Nanobody swaps against a Jiella RelE/ParE family toxin

The target was a type II toxin-antitoxin system RelE/ParE family toxin from Jiella.

Target sequence: MKRIVWETKALREFDEALSYLAARNEQAALALEKRISDAIALLARNSIGRPTRSAGVRQKLVLRTSYCVHYRIVGSDLVVLDVRHQRRKDPVEGS

Starting nanobody, numbered sequentially along the chain: QVQLVESGGGLVQAGGSLRLSCAASGRTIDTYVMAWFRQAPGKEREFVAAVRPLGYANYADSVKGRFTISRDNAKNTVFLQMNSLKPEDTAVYYCAAVDFGRYLLDPSNYAYWGQGTQVTVSS

A model of the two together, with the target as the first chain:
Amino acid sequence: MKRIVWETKALREFDEALSYLAARNEQAALALEKRISDAIALLARNSIGRPTRSAGVRQKLVLRTSYCVHYRIVGSDLVVLDVRHQRRKDPVEGS
Amino acid sequence: QVQLVESGGGLVQAGGSLRLSCAASGRTIDTYVMAWFRQAPGKEREFVAAVRPLGYANYADSVKGRFTISRDNAKNTVFLQMNSLKPEDTAVYYCAAVDFGRYLLDPSNYAYWGQGTQVTVSS
């Protein structure tokens, strides 16, 4: 199982997104946090994400959310680069 | 490696207040979710409050409006201000830490725990 490491910008932006959502719907924010947490844990065990146009960068659409995780494997680390809401026509591979 | 040491517990009459502190050492807490849990005799450890790195706080329904969690990253310290205390708040209070990105309500996610501080609220 790889160690999960968040880049500072990714941590800050997702924390802000969770805080924004929680101000409107605390239950929804908790559910999102759980789903993202579970998805990243699964990625740390299995390499099931998909490549992107950026070399070394992989992505995973988190089921039952509109969020996509971008990450990189660096040795024994899974480095979270971005967790962002899919709110437009960006090409996102996943189910 | 993070060590957590709680202080500020004690005996207080119902309606009173206490302020708990949790001093962290070994690493800075700036990227951790910090939390308080409590355990009354014969009961499972239960969530009380948590604060994410940027300061958003979550509370158990039973303490909302009475308890306030806060963090001071510069001092590597977390606080729990407990007001309007009730006998049912009697428990050992534990400070805990988990890396950001884990579900904050589940105690099994927390990697670091203090040894606890007793809070006793008399009627």

All structures and outcomes here were computed, and none was measured.

The first mutant combined L54G in the binder's CDR2 loop with F100P in CDR3. With these swaps in place, predicted binding was far weaker than for the starting design. L54 had rested against target R12, D15 and E16, and F100 against target W6, L11, F14 and D15, each adding a backbone hydrogen bond. The mutant could not be placed reliably on the target. Losing two large hydrophobic side chains, or changing the loops' flexibility, could have been responsible.

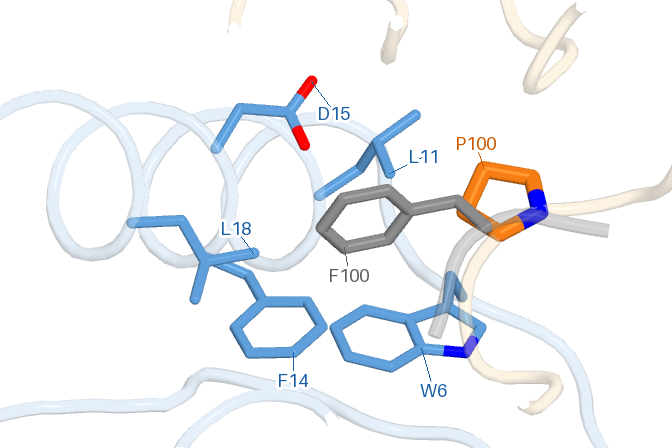
F100P near target W6, L11, F14 and D15, with the old side chain gray, the new one orange and target residues blue. In every panel, a dashed line is a polar contact in that particular model; the text follows the consensus of the predictions, so the two can differ.

Next came L54R and Y56W in CDR2, with Y103T in CDR3. Here the swaps lowered predicted binding. W56 spread across target L18, A22, E26, A29 and L30, but R54 lost target R12, perhaps through charge repulsion, and the short T103 gave up the tyrosine's contacts with target L30 and K34. The losses may have outweighed the tryptophan's wider reach.

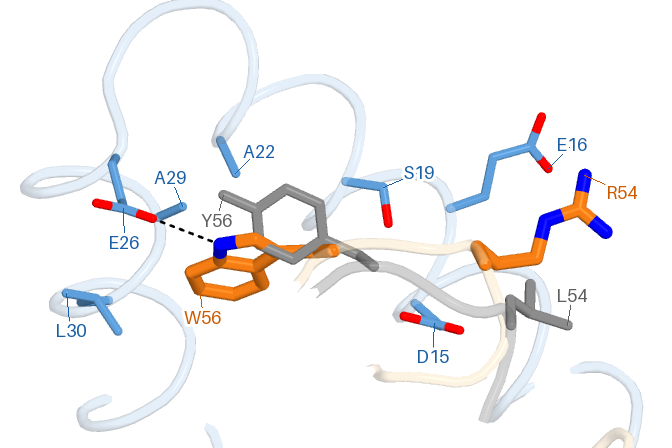
Y56W and L54R beside target D15, E16, S19, A22, E26 and L30.

F100Y, tried alone, seemed to hurt modelled binding badly. The ring stayed against target W6, L11 and F14 but left D15, while binder R52 lost target L18 and binder L54 lost target E16. Tyrosine adds only a hydroxyl, so this largely hydrophobic patch probably accommodated a polar tip poorly.

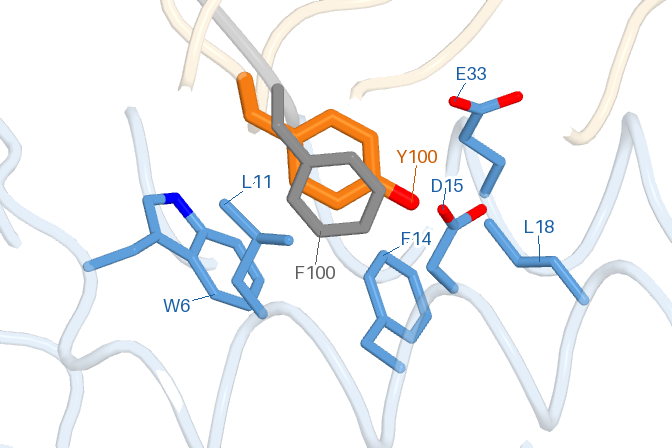
F100Y among target W6, L11, F14, D15 and L18.

In the model, the CDR1 swap T31M appeared to leave the nanobody worse at binding. Methionine kept the contact with target L11 and also reached target T8. The added contact did not explain the decline.

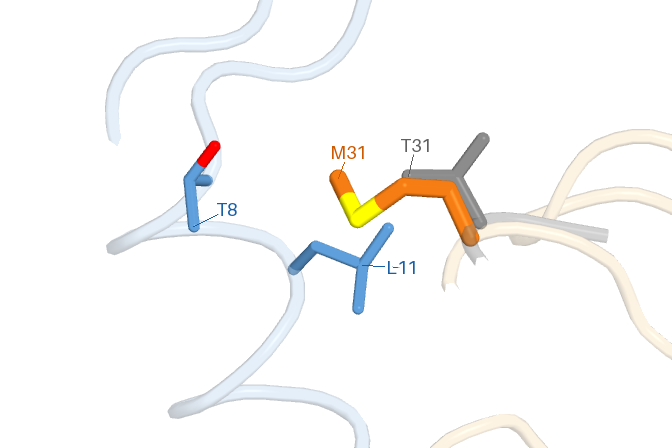
T31M next to target T8 and L11.

The R102K mutant, changed in CDR3, gained predicted affinity and became the working design. Arginine had only grazed target M1, I4, E33 and S37, and lysine grazed just the last two. Nearby, binder L104 gained packing against target L30 and a backbone hydrogen bond to target E33. The benefit may have been indirect, with the slimmer cation letting the loop settle.

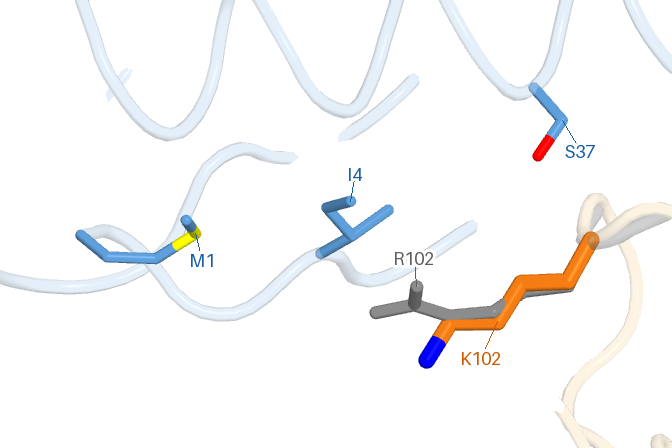
R102K with target M1, I4 and S37.

Y56R, made on this new background, was predicted to strongly disfavor complex formation. The tyrosine had lain against target S19 and A22, whereas arginine contacted target L18 and S19 and formed a salt bridge with target D15. Meanwhile binder R52 lost target L18, and binder L54 lost target E16 and its backbone hydrogen bond to D15. In this setting, the salt bridge apparently came at the neighbors' expense.

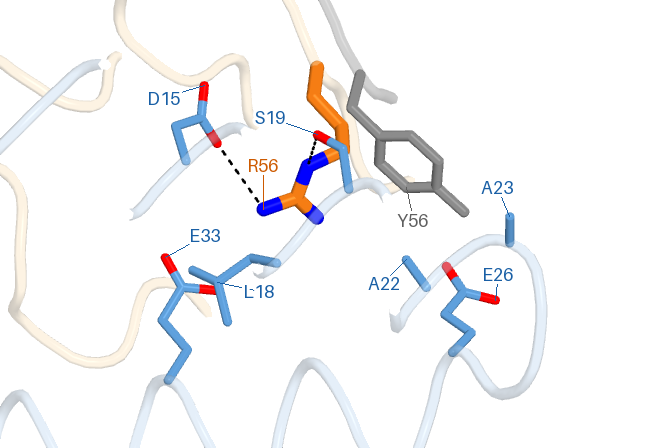
Y56R alongside target D15, L18, S19 and A22.

With Y56K and N58L in CDR2, computed binding was about the same as for the working design, and the pair was not kept. K56 retained target S19 but not A22. L58 traded a hydrogen bond to target E26 for packing against E26 and L30, so small gains and losses may have cancelled.

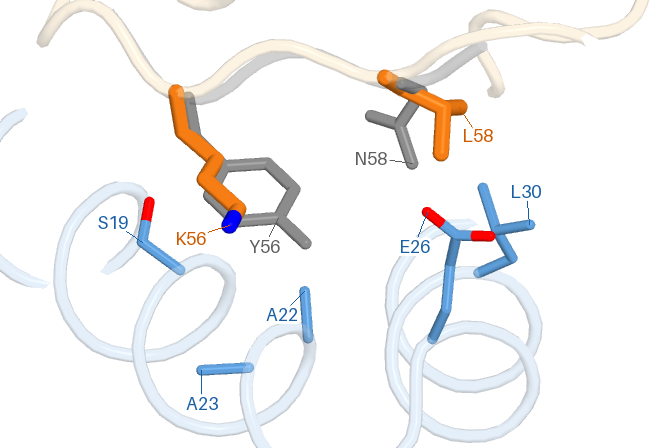
Y56K and N58L near target S19, A22, E26 and L30.

Y56R was then combined with the CDR3 swaps Y103W and L104F. Together they raised predicted binding, and all three entered the working design. R56 now formed its salt bridge with target E33. W103 added target E33 to the L30 and K34 contacts, and F104 covered target L30 and E33, though without the leucine's backbone hydrogen bond. Binder K64 lost its salt bridge to target E26. Since Y56R alone had fared badly, the larger rings plausibly improved packing on the helix or changed the arginine's surroundings, but neither was tested separately.

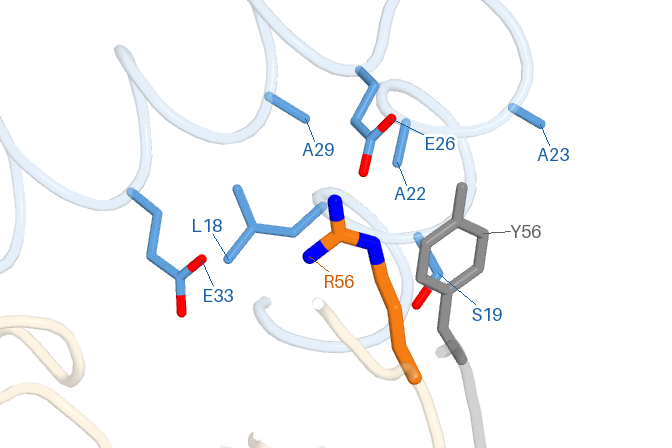
Y56R with target S19, A22, E26 and E33.

The combination of N58Y, K102R and W103D seemed to hurt predicted binding. D103 replaced the tryptophan's broad packing with a salt bridge to target K34, but sat near the like charge of target D38. Y58 exchanged the hydrogen bond to target E26 for contact with target L30, and R102 touched target I4 as lysine had. Losing the ring was a plausible cause, though this mutant also undid the earlier favorable swap at 102.

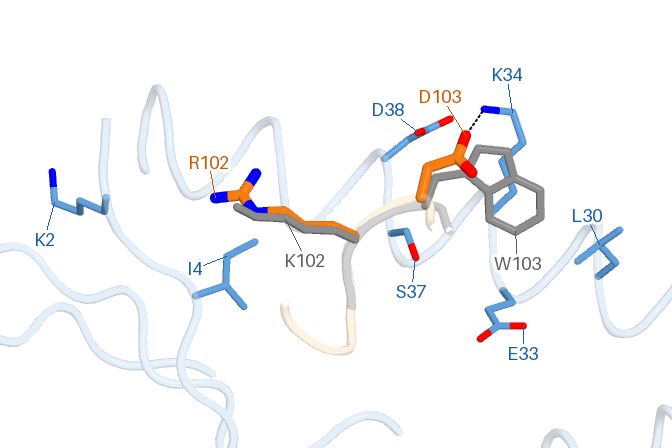
W103D and K102R near target I4, L30, E33, K34 and D38.

As modelled, T31W with L54Y left the nanobody a poorer binder. W31 added target T8, as methionine had. Y54 picked up target L11 but lost target E16 and the backbone hydrogen bond to target D15, and binder G101 lost its backbone bond to target S37. The extra bulk may have shifted the loops.

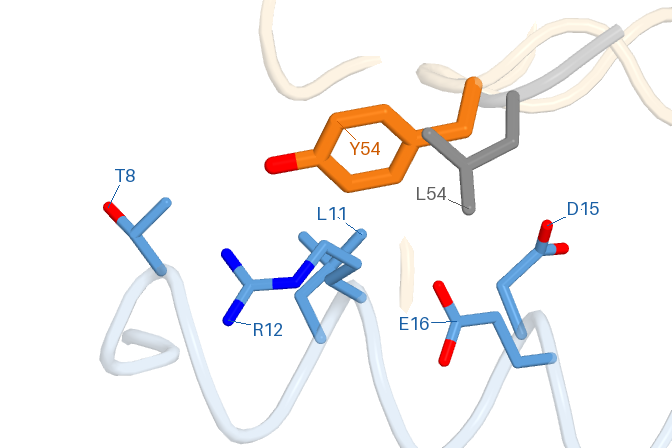
L54Y beside target L11, R12, D15 and E16.

The N58M mutant roughly kept its predicted affinity and was not carried forward. Methionine gave up the hydrogen bond to target E26 and leaned on target L30, suggesting that this bond was replaceable.

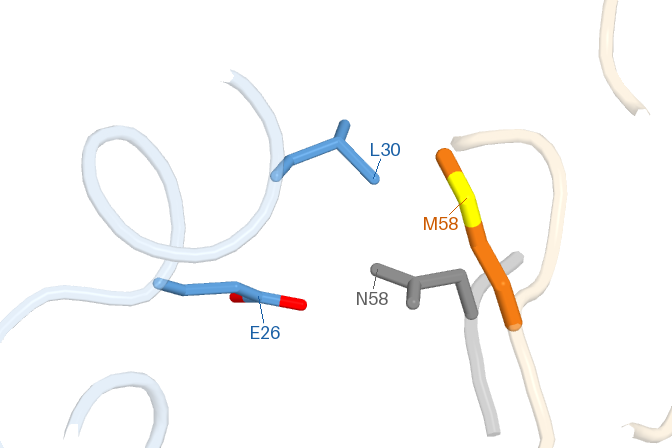
N58M with target E26 and L30.

V33T in CDR1 with G101L in CDR3 likely favored complex formation, according to the prediction, and both joined the working design. Glycine had offered only a backbone hydrogen bond to target S37. Leucine kept it and nestled among target W6, F14, E33, I36 and S37, while binder W103 gained its own backbone bond to S37. Binder position 33 made no lasting contact before or after. Filling a mostly hydrophobic space seemed the likelier explanation, although an indirect effect of V33T could not be excluded.

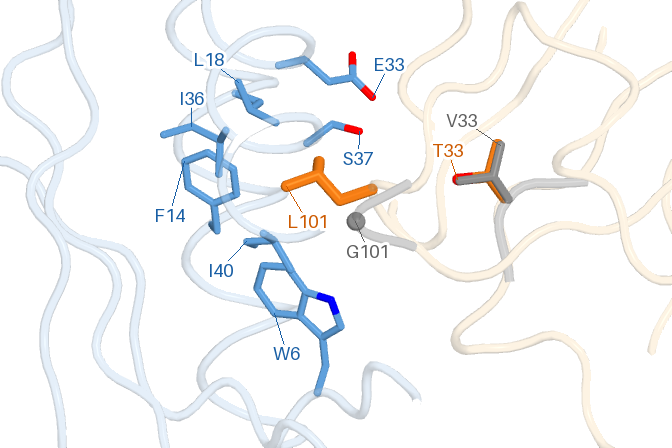
G101L and V33T, shown with target W6, F14, E33, I36 and S37.

With K102Y and W103E in place, expected binding was weaker than for the working design. Position 102 remained at the fringe of the interface. E103 lost the tryptophan's hold on target E33, K34 and S37, and binder F104 also lost target E33. An acidic side chain probably made a poor substitute for a ring lying against a glutamate.

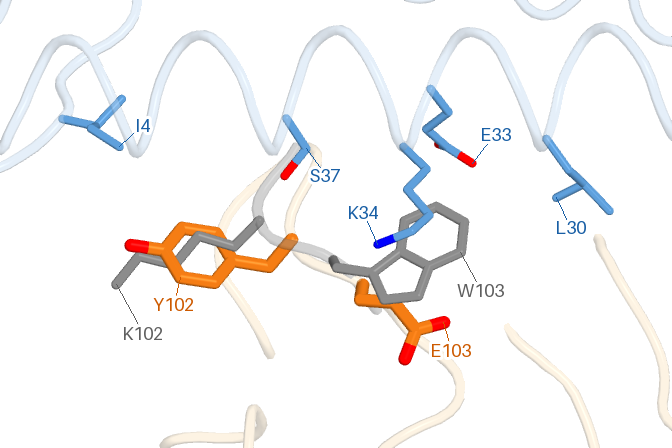
W103E and K102Y near target I4, E33, K34 and S37.

N58T kept computed binding steady and was not adopted. Threonine lost the hydrogen bond to target E26 and only brushed target L30, while binder W103 lost its backbone bond to target S37. Neither bond appeared essential.

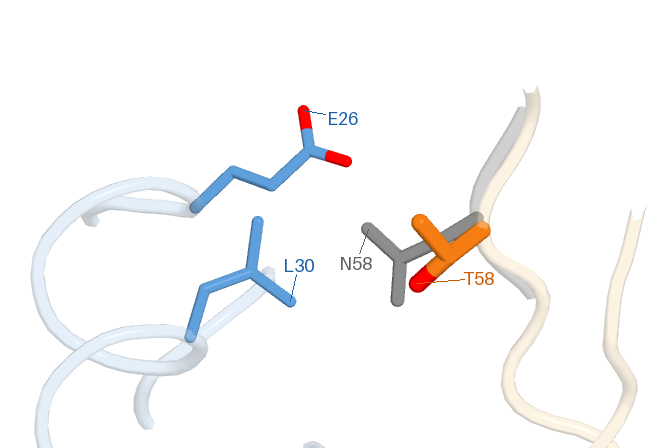
N58T beside target E26 and L30.

R56G, W103D and F104Y together seemed to hurt predicted binding severely. In the working design, R56 by now bridged target D15 and E33 and lay against target L18 and S19, whereas glycine merely skimmed S19. D103 lost the packing on target E33 and K34, and Y104 lost target L30. Binder R52 regained a salt bridge with target D15, evidently too little to compensate.

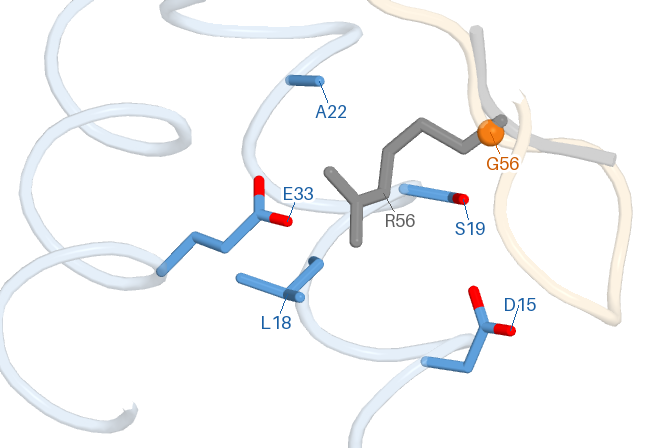
R56G with target D15, L18, S19 and E33.

In the model, R52E in CDR2, with R56L and L101I, appeared to leave the nanobody far worse at binding. No dependable arrangement of the complex emerged, so new contacts could not be read. Both arginines had paired with acidic target residues, R52 with E33 and R56 with D15 and E33. Removing those charges and adding a negative one may have caused repulsion, and isoleucine may have fitted the leucine's space poorly.

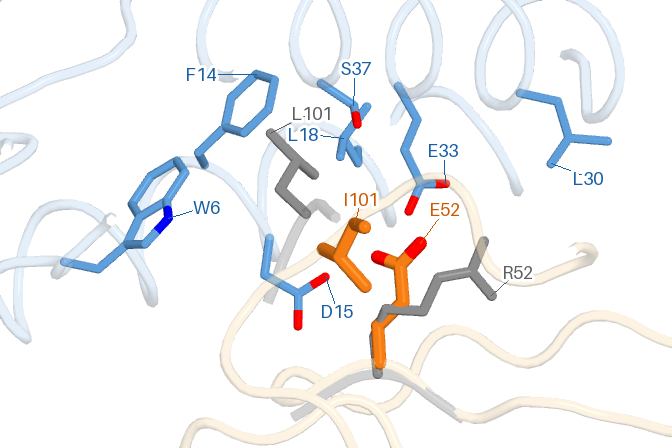
L101I and R52E, laid onto the earlier design's pose, with target W6, F14, D15, E33 and S37.

The mutant carrying L54Y, R56L and F100V lost a great deal of predicted affinity. Y54 traded target E16 for L11, and L56 kept target L18 and S19 but could form no salt bridges. The smaller V100 held target W6 and L11 while losing F14, D15 and the backbone bond to W6. Binder L101 also lost target F14 and E33. Thinner hydrophobic packing and lost charge pairing could both have contributed.

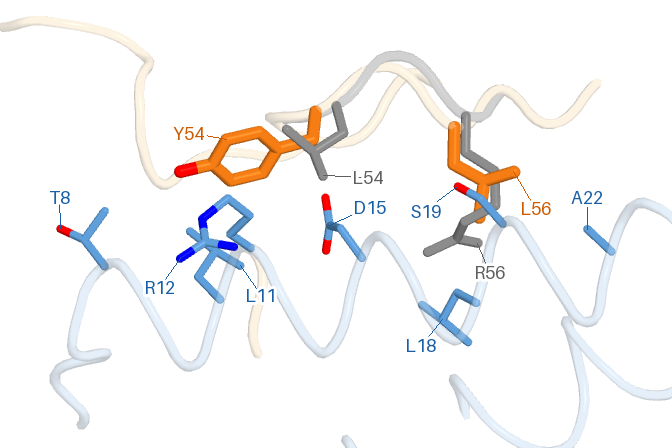
L54Y and R56L near target L11, R12, D15, L18 and S19.

The best design overall carried V33T, Y56R, G101L, R102K, Y103W and L104F. It was predicted to bind far better than the starting nanobody, with a confidently modelled interface.

Final sequence: QVQLVESGGGLVQAGGSLRLSCAASGRTIDTYTMAWFRQAPGKEREFVAAVRPLGRANYADSVKGRFTISRDNAKNTVFLQMNSLKPEDTAVYYCAAVDFLKWFLDPSNYAYWGQGTQVTVSS

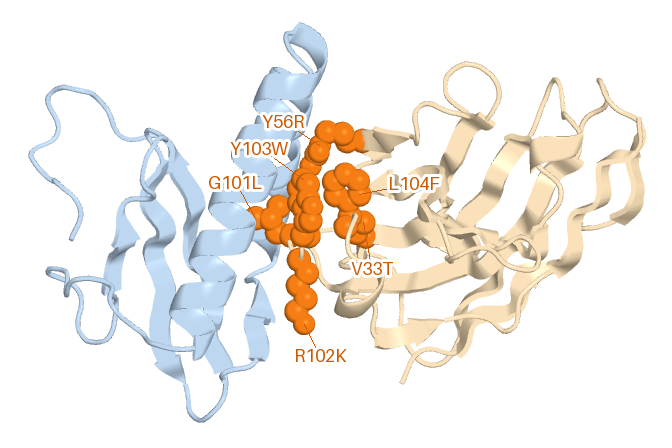
The whole final complex, with the target pale blue, the binder pale orange and side chains that differ from the start as orange spheres.

Taken together, the predictions favored a hydrophobic CDR3 against this target: F100 on target W6, L11 and F14, L101 reaching target W6, F14 and I36, and aromatic rings at 103 and 104 along target L30, E33 and K34. Lysine was preferred to arginine at binder position 102. In CDR2 they favored L54 against target R12, D15 and E16, and arginines at 52 and 56 facing the acidic target D15 and E33, although R56 was favorable only in the company of W103 and F104. Binder position 58 tolerated several side chains.

The predictions argued against tyrosine at binder position 100 and methionine at 31, each tested alone. Less directly, from combined swaps, they argued against replacing L54, shrinking F100, or putting acidic residues at binder positions 52 or 103.